Q: The target is methionine aminopeptidase from a eukaryote, possibly only one domain of it, and the binder is an 88-residue minibinder. These are the two chains.
Target sequence: MRKGCRLAREVLDIAAAAAKPGVTTDYIDEVVHKACIERSSYPSPLNYNHFPKSCCTSVNEVICHGIPDQRILIDGDILNIDISLFHEGYHADLNETYYIGDRAKADPDNVRVVEAARECLEEAIKAVKPGVLIREFGNIIEKHAKKKNCSVIRTYCGHGINKLFHCAPNVPHYAKNKAIGECKPGMTFTIEPMIALGKYRDITWPDNWTSTTIDGKRTAQFEHTLLVTEDGVEILTARRDDSPGGALPMPMPEVSNGKAADA
Starting binder sequence: QYLTYEQQYIIMKALYKYMKEEGIDFDKVDDKVLAEVADDDDDEDEDSGQGFVKKLAKKLKRKGYKVDKMTVDELIEEMKKEVKEFAK

Computed backbone of the complex, before any changes:
Amino acid sequence: MRKGCRLAREVLDIAAAAAKPGVTTDYIDEVVHKACIERSSYPSPLNYNHFPKSCCTSVNEVICHGIPDQRILIDGDILNIDISLFHEGYHADLNETYYIGDRAKADPDNVRVVEAARECLEEAIKAVKPGVLIREFGNIIEKHAKKKNCSVIRTYCGHGINKLFHCAPNVPHYAKNKAIGECKPGMTFTIEPMIALGKYRDITWPDNWTSTTIDGKRTAQFEHTLLVTEDGVEILTARRDDSPGGALPMPMPEVSNGKAADA
Amino acid sequence: QYLTYEQQYIIMKALYKYMKEEGIDFDKVDDKVLAEVADDDDDEDEDSGQGFVKKLAKKLKRKGYKVDKMTVDELIEEMKKEVKEFAK
């Protein structure tokens, strides 16, 4: 499982590097599909309940499950790329939200929602250890989201992951949820908070996949596949030293001339 | 008898536009609709716009409307009336 998660991180980083103004989300899907095949891995979303593509690309107000298509990325967009792959009998799953172009990074609302999502995931991961109740992660996440004047999407949750793509436990990201279970050594699951600038109410397109905010305000998401260890957590999909400019908020000028990147 | 997911989407978009034009708070109306429809369904769609439309359809059925024989446009018009009543 660790190897598959490292490969999934590689695929996401490759996809993020391709995510520029002027490319379609379908081009990103092509990049992801080829990168999975090159790594002897099957893209988990392809044909999963009839999902027609190899990854999810969720732009702006799209919360999750965006289907790669002819949508051209423009300067000012924010884009979530969600990578799942099946490698040697196990699934891996991660996602990140990226700024597309300089206008996206210059918008303080984009920065607020993207950073809130990244920080919500980070705060939840800090709490992962044996004995922690699954329902506690939603309390941590929503507390932080409220500090940032953001809301937490309720319809979609983190999930157990292993030989099955989605299994128990169900991991809600909102406070006062009714999730059952506790963290035990050897458990593998995702935490993947979706954070909105506006209200948390969602609606699904007639394609039965694409979920958006009803109010049309922007959202961001970050996800890791996690392993509960004997005394804490291992982030199986952790960013690598060579993970390129998708990290948010990243000061793009400090990396632009390569001086910082030679480490 | 139950609306398709596409019909629920179309209806929700129309109702949301109506509520916005009328200054009606969707969340407050949804809370009242949920309280009145008092049902042990699984909550899967409780927070979604499609879930809101399903709850309104249940209310109309309880009032004697033949929801499965109504057009999308007819449902939208009746559901606007319900939303306005809940907003009082």
How does the starting design sit?

A: Mostly through its first helix. Binder Tyr5, Tyr9, Met12, Lys13 and Tyr16 lie along target residues Ile203 to Pro206, Asn208, Ile214 and Asp215, while binder Glu6 rests on target Pro206. On helix 2, binder Phe26 covers target Arg201 and Ile214, and Asp27 and Asp30 form salt bridges with Arg201, Asp27 also reaching target Lys199. Asp47, ending helix 3, pairs with target Arg154. At the start of helix 4, the backbone of binder Gly49 bonds to that of target Asp202, and the side chain of Gln50 bonds to the backbone of target Thr204. Structures and binding effects alike are computed, not measured, and may be mistaken.

Q: Step 1 is one substitution on helix 2, aspartate 30 to tryptophan. Asp30 has its salt bridge with target Arg201. What follows?

A: The substitution is predicted to stabilize the complex, so it is carried forward. Trp30 packs against target Arg201 and Ile214 in place of the salt bridge. Binder Asp27 also packs on target Lys199, and the backbone of Asp47 bonds to that of target Asp202. A likely reason is that the large aromatic side chain covers more of the target than aspartate did.

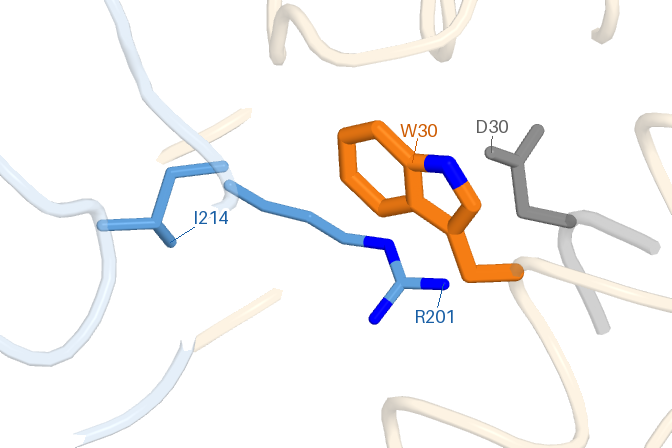
Binder aspartate 30 to tryptophan, with the old side chain gray, the new one orange, and target Arg201 and Ile214 blue. Each close-up shows one of several predicted models, with close polar atoms joined by dashes; the text goes by what most predictions agree on, which may be fewer bonds.

Q: Step 2 makes four substitutions: glutamate 6 to histidine, tyrosine 9 to arginine, tyrosine 16 to leucine and aspartate 31 to histidine. Glu6 touches target Pro206, Tyr9 covers Ile203 to Pro206, Tyr16 lies on Ile214 and Asp215, and Asp31 has a salt bridge with Arg201. How does the set fare?

A: It comes out far behind the running best in the prediction and is dropped. The model no longer settles on one way of docking, so there are no new contacts to read. Losing the aromatic ring at position 9 may contribute, but the four changes can't be separated.

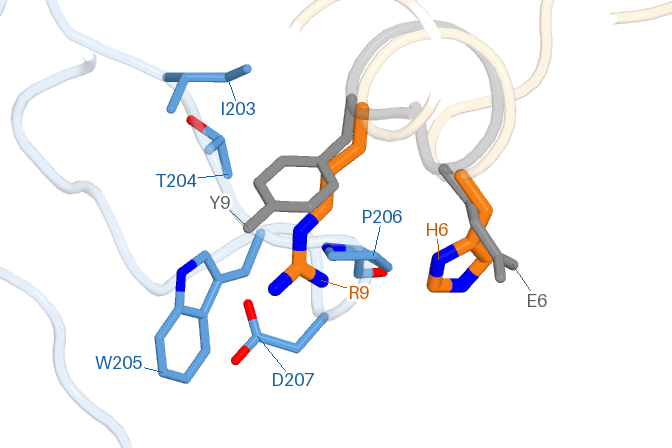
Binder tyrosine 9 to arginine and glutamate 6 to histidine, laid onto the earlier design's pose, near target Ile203, Thr204, Trp205, Pro206 and Asp207.

Q: Step 3 also has four: tyrosine 5 to phenylalanine, tryptophan 30 to glutamine, serine 48 to glycine and glutamine 50 to lysine. Tyr5 packs on target Thr204 and Asn208, and Trp30 on Arg201 and Ile214. Ser48, in the loop before helix 4, only grazes Asp202, and the Gln50 side chain bonds to the backbone of Thr204. What happens?

A: A large predicted loss, and the running best stands. Again the docking is too uncertain to show what the new residues do. Glutamine 30 gives up the broad aromatic surface of tryptophan, which is one plausible cause among four.

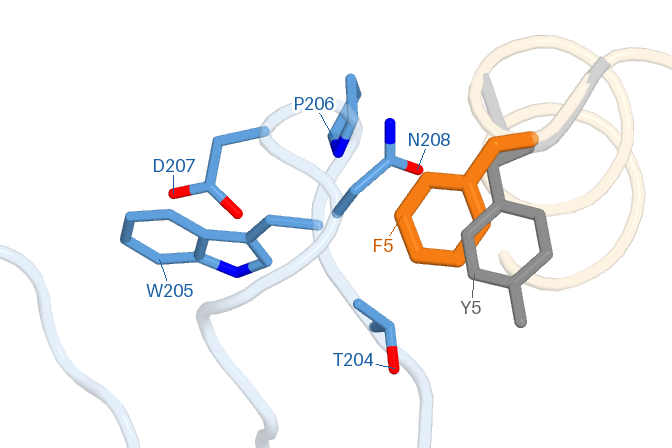
Binder tyrosine 5 to phenylalanine, laid onto the earlier design's pose, near target Thr204, Trp205, Pro206, Asp207 and Asn208.

Q: Step 4 combines glutamate 6 to valine, aspartate 27 to glutamate, aspartate 31 to tryptophan and aspartate 47 to asparagine. Glu6 packs on target Pro206. Asp27 packs on Lys199 and has salt bridges with Lys199 and Arg201, and Asp31 pairs with Arg201. Asp47 pairs with Arg154, packs on Arg154 and Tyr200, and has its backbone bond to Asp202. Does this help?

A: No, the set is predicted to be strongly harmful and is not kept, though this time the pose can be read. Val6 has only a slight touch on target Pro206. Glu27 still packs on Lys199 but has a salt bridge with Arg201 alone, and Trp31 finds no lasting partner. Asn47 keeps the backbone bond and its packing on Arg154, and adds a hydrogen bond to Arg201, but loses Tyr200 and the salt bridge. Fewer negative charges facing the target's basic residues may explain part of the loss.

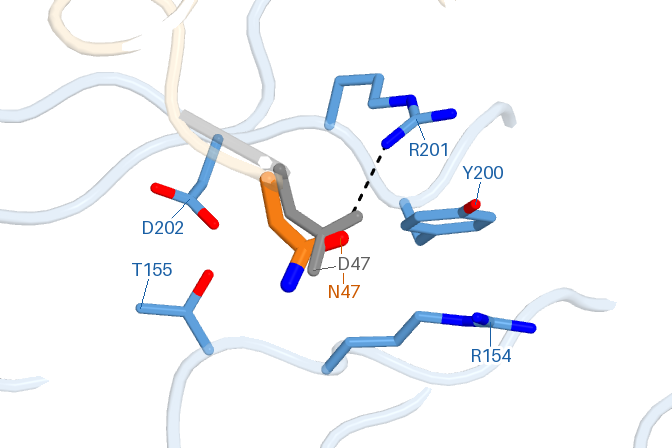
Binder aspartate 47 to asparagine, with target Arg154, Thr155, Tyr200, Arg201 and Asp202.

Q: Step 5 is a single substitution on helix 3, glutamate 44 to tyrosine. Glu44 has no steady contact with the target. Does tyrosine change that?

A: It is predicted to be harmless, level with the running best, and is not adopted. Tyr44 has no steady target contact either, which fits the lack of effect.

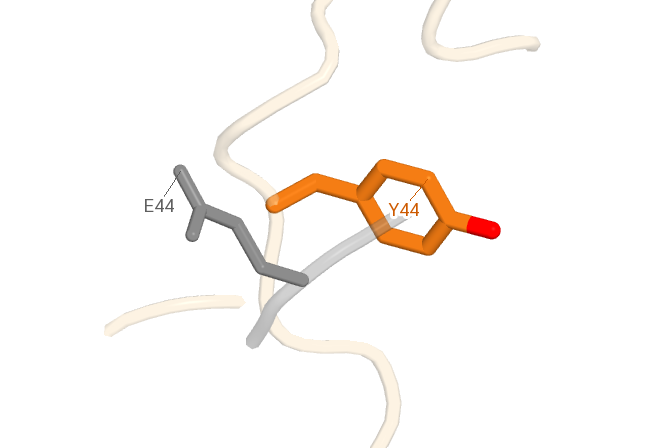
Binder glutamate 44 to tyrosine, with no target residue close enough to be drawn.

Q: Step 6 brings lysine 13 to valine, tryptophan 30 to glutamate, aspartate 47 to glutamine and glycine 49 to phenylalanine. Lys13 only grazes target Ile203 and Ile214, while Trp30 packs on Arg201 and Ile214. Asp47 holds Arg154, Tyr200 and Asp202 as before, and the backbone of Gly49 bonds to that of Asp202. What is the result?

A: The group is far inferior by the score, so nothing carries over. No dependable pose emerges. Phenylalanine 49 may be too bulky where glycine let the backbones meet, but any of the four could be responsible.

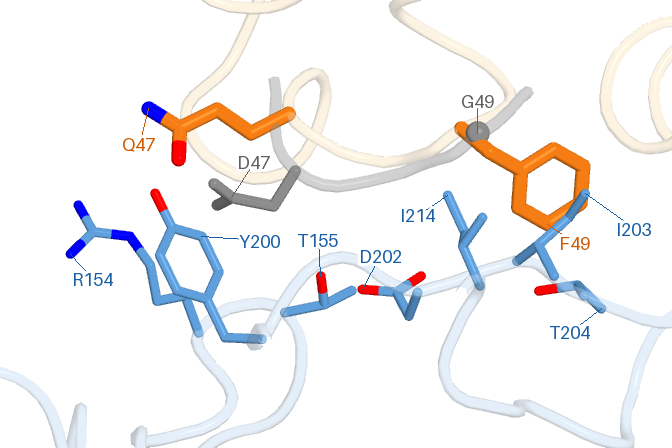
Binder aspartate 47 to glutamine and glycine 49 to phenylalanine, laid onto the earlier design's pose, near target Arg154, Thr155, Tyr200, Asp202, Ile203, Thr204 and Ile214.

Q: Step 7 tests the loop alone, serine 48 to histidine. Ser48 makes slight contact with target Asp202. How does histidine do?

A: This one substitution is predicted to destabilize the complex severely, and serine stays. The docking becomes unreliable. Serine's faint contact can't account for so large a drop; histidine's greater bulk in the loop is a possible cause.

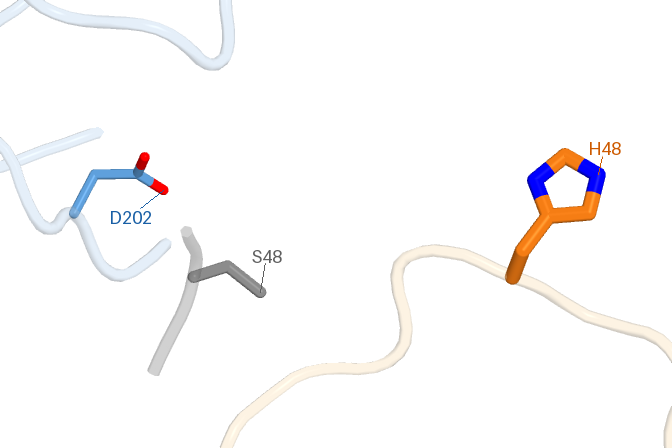
Binder serine 48 to histidine, laid onto the earlier design's pose, near target Asp202.

Q: Step 8 joins lysine 13 to methionine, glutamate 44 to tyrosine, aspartate 47 to phenylalanine and glutamine 50 to asparagine. Lys13 grazes target Ile203 and Ile214, and Glu44 touches nothing steadily. Asp47 has its salt bridge with Arg154, packing on Arg154 and Tyr200, and backbone bond to Asp202. The Gln50 side chain bonds to the backbone of Thr204. Where does this land?

A: Ahead of the running best in the prediction, so all four are carried forward. Phe47 packs on target Arg154, Tyr174 and Tyr200, without the salt bridge or the backbone bond. Asn50 keeps the bond to Thr204, Met13 still only grazes its neighbors, and Tyr44 remains free. Asp27 no longer packs on Lys199. The aromatic surface of Phe47 is the clearest new feature, yet the gain belongs to the set.

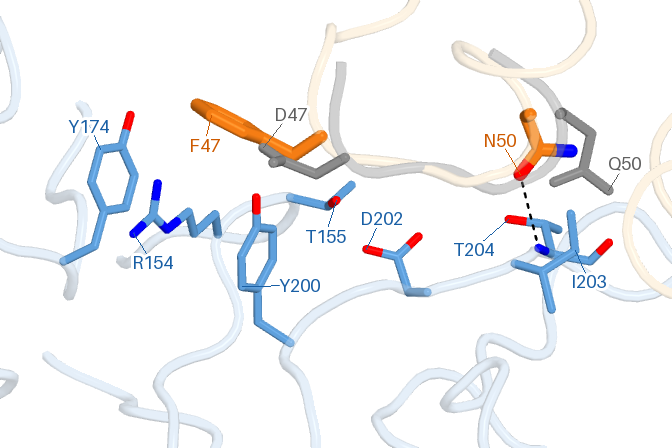
Binder aspartate 47 to phenylalanine and glutamine 50 to asparagine, with target Arg154, Thr155, Tyr174, Tyr200, Asp202, Ile203 and Thr204.

Q: Step 9 has glutamate 6 to isoleucine, tyrosine 9 to methionine, aspartate 27 to tyrosine and serine 48 to lysine. Glu6 rests on target Pro206, and Tyr9 on Ile203, Trp205 and Pro206. Asp27 has salt bridges with Lys199 and Arg201, and Ser48 brushes Thr155 and Asp202. Is the set better?

A: It is predicted to be very harmful, and the running best is unchanged. The binder's placement can't be trusted, so its contacts are unknown. Tyrosine 27 can't replace aspartate's salt bridges, which may matter, though the blame is shared among four changes.

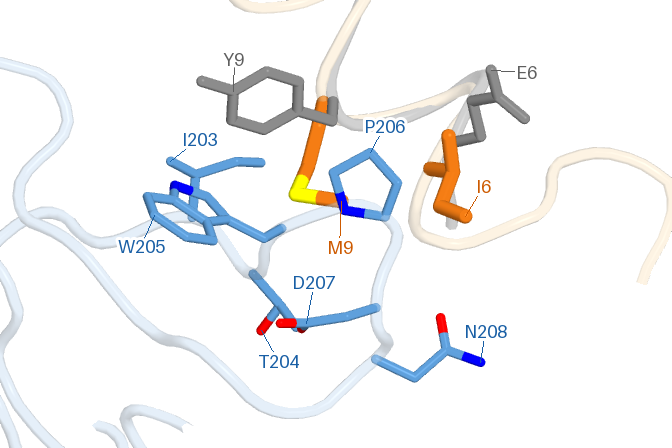
Binder tyrosine 9 to methionine and glutamate 6 to isoleucine, laid onto the earlier design's pose, near target Ile203, Thr204, Trp205, Pro206, Asp207 and Asn208.

Q: Step 10 is aspartate 43 to glutamate, on helix 3. Asp43 has no steady target contact. Any effect?

A: Essentially none is predicted, and aspartate is retained. Glu43 makes no steady contact either, and the negative charge is the same.

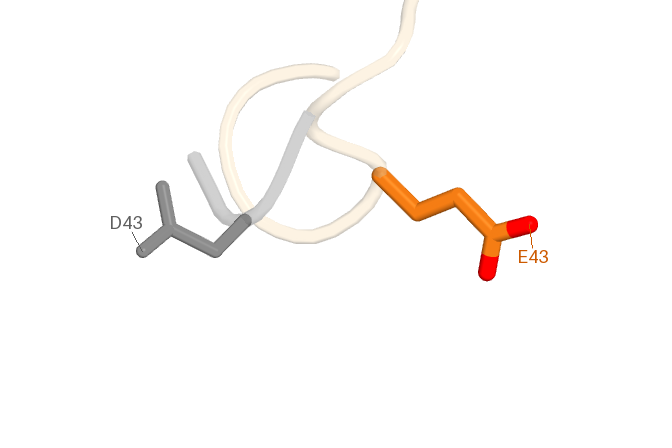
Binder aspartate 43 to glutamate, with the old binder laid onto the new pose and no target residue close enough to be drawn.

Q: Step 11 reverses a charge on helix 1, glutamate 6 to arginine. Glu6 packs on target Pro206. Does the sign matter?

A: Apparently not: the two designs score about alike, and glutamate remains. Arg6 packs on the same proline, an uncharged partner, which probably explains the tolerance.

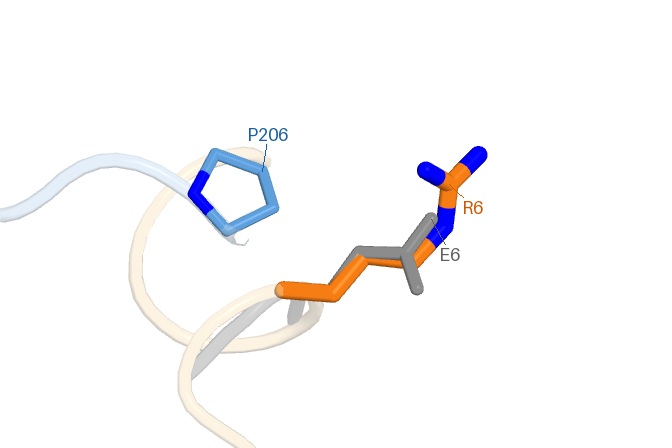
Binder glutamate 6 to arginine, with target Pro206.

Q: Step 12 is aspartate 27 to glutamate by itself. Asp27 has salt bridges with target Lys199 and Arg201. Can the longer acid stand in?

A: It is predicted to do about as well, with no gain to justify adopting it. Glu27 keeps the salt bridge with Arg201 and packs on Lys199 instead of pairing with it. Keeping the negative charge likely preserves most of the interaction.

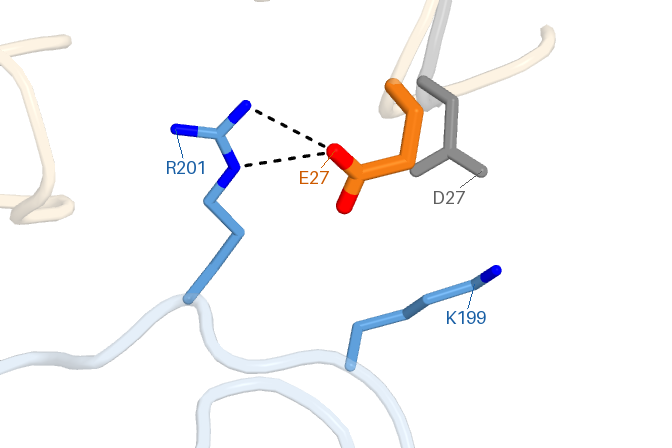
Binder aspartate 27 to glutamate, with target Lys199 and Arg201.

Q: Step 13 is tyrosine 9 to asparagine. Tyr9 packs on target Ile203, Trp205 and Pro206. What does asparagine do there?

A: It gives a plain predicted loss, so tyrosine stays. Asn9 still packs on Ile203 and its side chain bonds to the backbone of target Thr204, but contact with Trp205 and Pro206 is gone. The new hydrogen bond probably doesn't repay the lost aromatic packing.

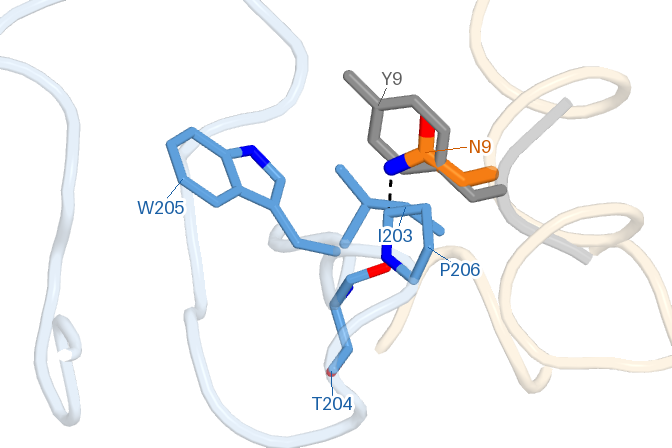
Binder tyrosine 9 to asparagine, with target Ile203, Thr204, Trp205 and Pro206.

Q: Step 14 is glutamate 46 to arginine, on helix 3. Glu46 has no steady target contact. What comes of it?

A: The new design is superior by the score, and arginine 46 is carried forward. Arg46 itself only skims target Tyr174. Its neighbors change more: Tyr44 packs on Thr155 and hydrogen-bonds to Thr204, and Phe47 also packs on Thr155. These added contacts may underlie the gain, but they don't show why arginine brings them about.

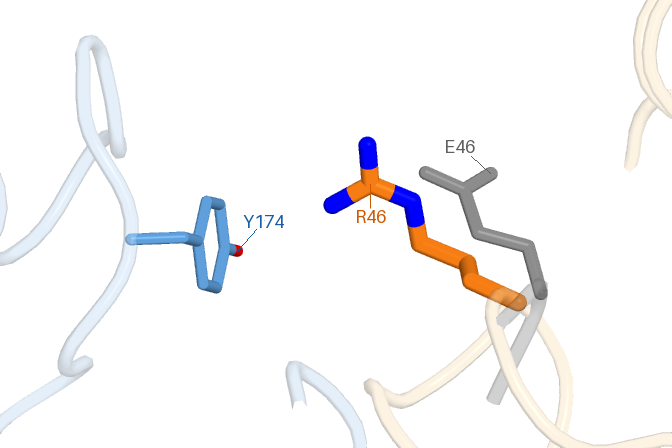
Binder glutamate 46 to arginine, with target Tyr174.

Q: Step 15 combines glutamine 8 to serine, tyrosine 16 to glutamine, phenylalanine 26 to leucine and aspartate 27 to glutamate. Gln8 grazes target Ile203, and Tyr16 packs on Ile214 and Asp215. Phe26 packs on Arg201 and Ile214, and Asp27 has salt bridges with Lys199 and Arg201. How does it compare?

A: It comes out plainly behind, and none of the four is kept. Ser8 still grazes Ile203. Gln16 packs on Ile214 and bonds to its backbone but loses Asp215, Leu26 has no steady contact, and Glu27 holds only Arg201. Elsewhere, Met13 gains Ile203 and Asp43 gains Tyr174, while Tyr44 and Phe47 lose Thr155. Leucine's smaller, non-aromatic side chain may be part of the problem, though the set doesn't isolate it.

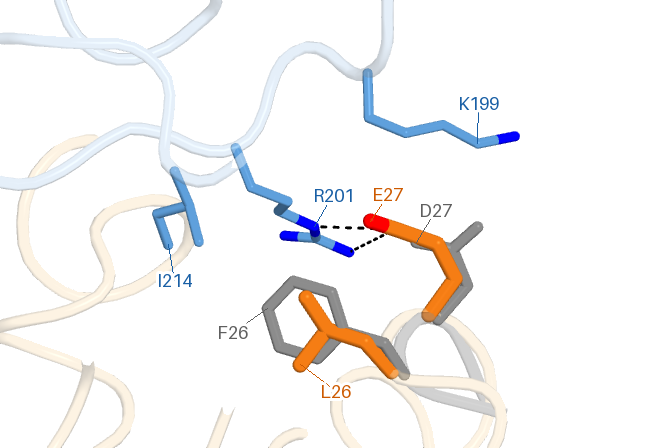
Binder aspartate 27 to glutamate and phenylalanine 26 to leucine, with target Lys199, Arg201 and Ile214.

Q: Step 16 returns to aspartate 43 to glutamate, now with arginine 46 in place. Asp43 lightly touches target Arg154, Thr155, Cys157, Asn170 and Tyr174. Does the extra length count now?

A: The prediction again shows no real difference, so aspartate stays. Glu43 does pack on Arg154, Thr155, Cys157 and Tyr174, with hydrogen bonds to Asn170 and Tyr174. Meanwhile Phe26 loses Ile214 and Phe47 loses Thr155, which may cancel the benefit.

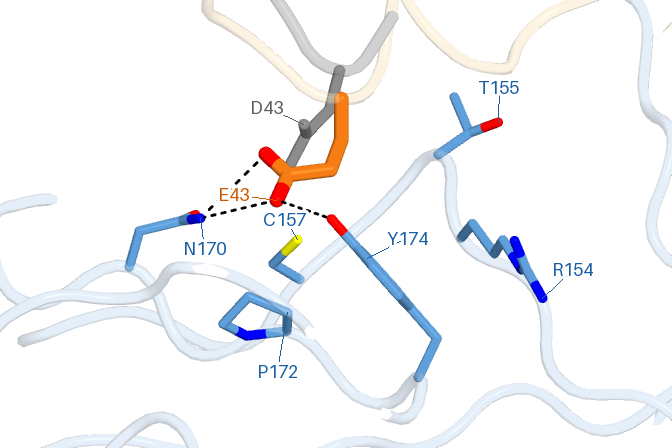
Binder aspartate 43 to glutamate, with target Arg154, Thr155, Cys157, Asn170, Pro172 and Tyr174.

Q: Which design stands at the end?

A: The one from step 14, predicted to be far better than the start. It carries methionine 13, tryptophan 30, tyrosine 44, arginine 46, phenylalanine 47 and asparagine 50.
Final binder sequence: QYLTYEQQYIIMMALYKYMKEEGIDFDKVWDKVLAEVADDDDDYDRFSGNGFVKKLAKKLKRKGYKVDKMTVDELIEEMKKEVKEFAK

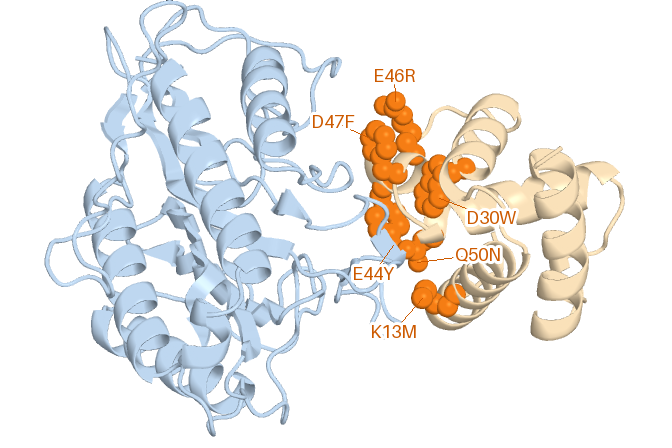
The whole final complex, target pale blue and binder pale orange, with side chains that differ from the start as orange spheres.

Q: So what does this target want from a binder?

A: The predictions favor an aromatic face on helix 1 against target Ile203 to Pro206 and Ile214. Tyrosine 9 has the clearest support, since asparagine alone costs affinity in the prediction; tyrosines 5 and 16 were changed only within losing sets. Position 6 accepts either charge on target Pro206.

Around target Lys199 and Arg201, they favor tryptophan at 30 and an acid at 27, where aspartate and glutamate do equally well. Keeping aspartate 31 and phenylalanine 26 looks prudent, though their replacements were never tested alone.

On helix 3, arginine 46 helps by itself, position 43 takes either acid, and phenylalanine 47 belongs to a winning set, as does methionine 13. Tyrosine 44 was neutral alone but later gains contacts. At the turn into helix 4, keep serine 48, avoiding histidine above all, and keep glycine 49, whose one replacement came in a losing set. Position 50 suits a polar, uncharged side chain that can bond to target Thr204; lysine there appeared only in a losing set.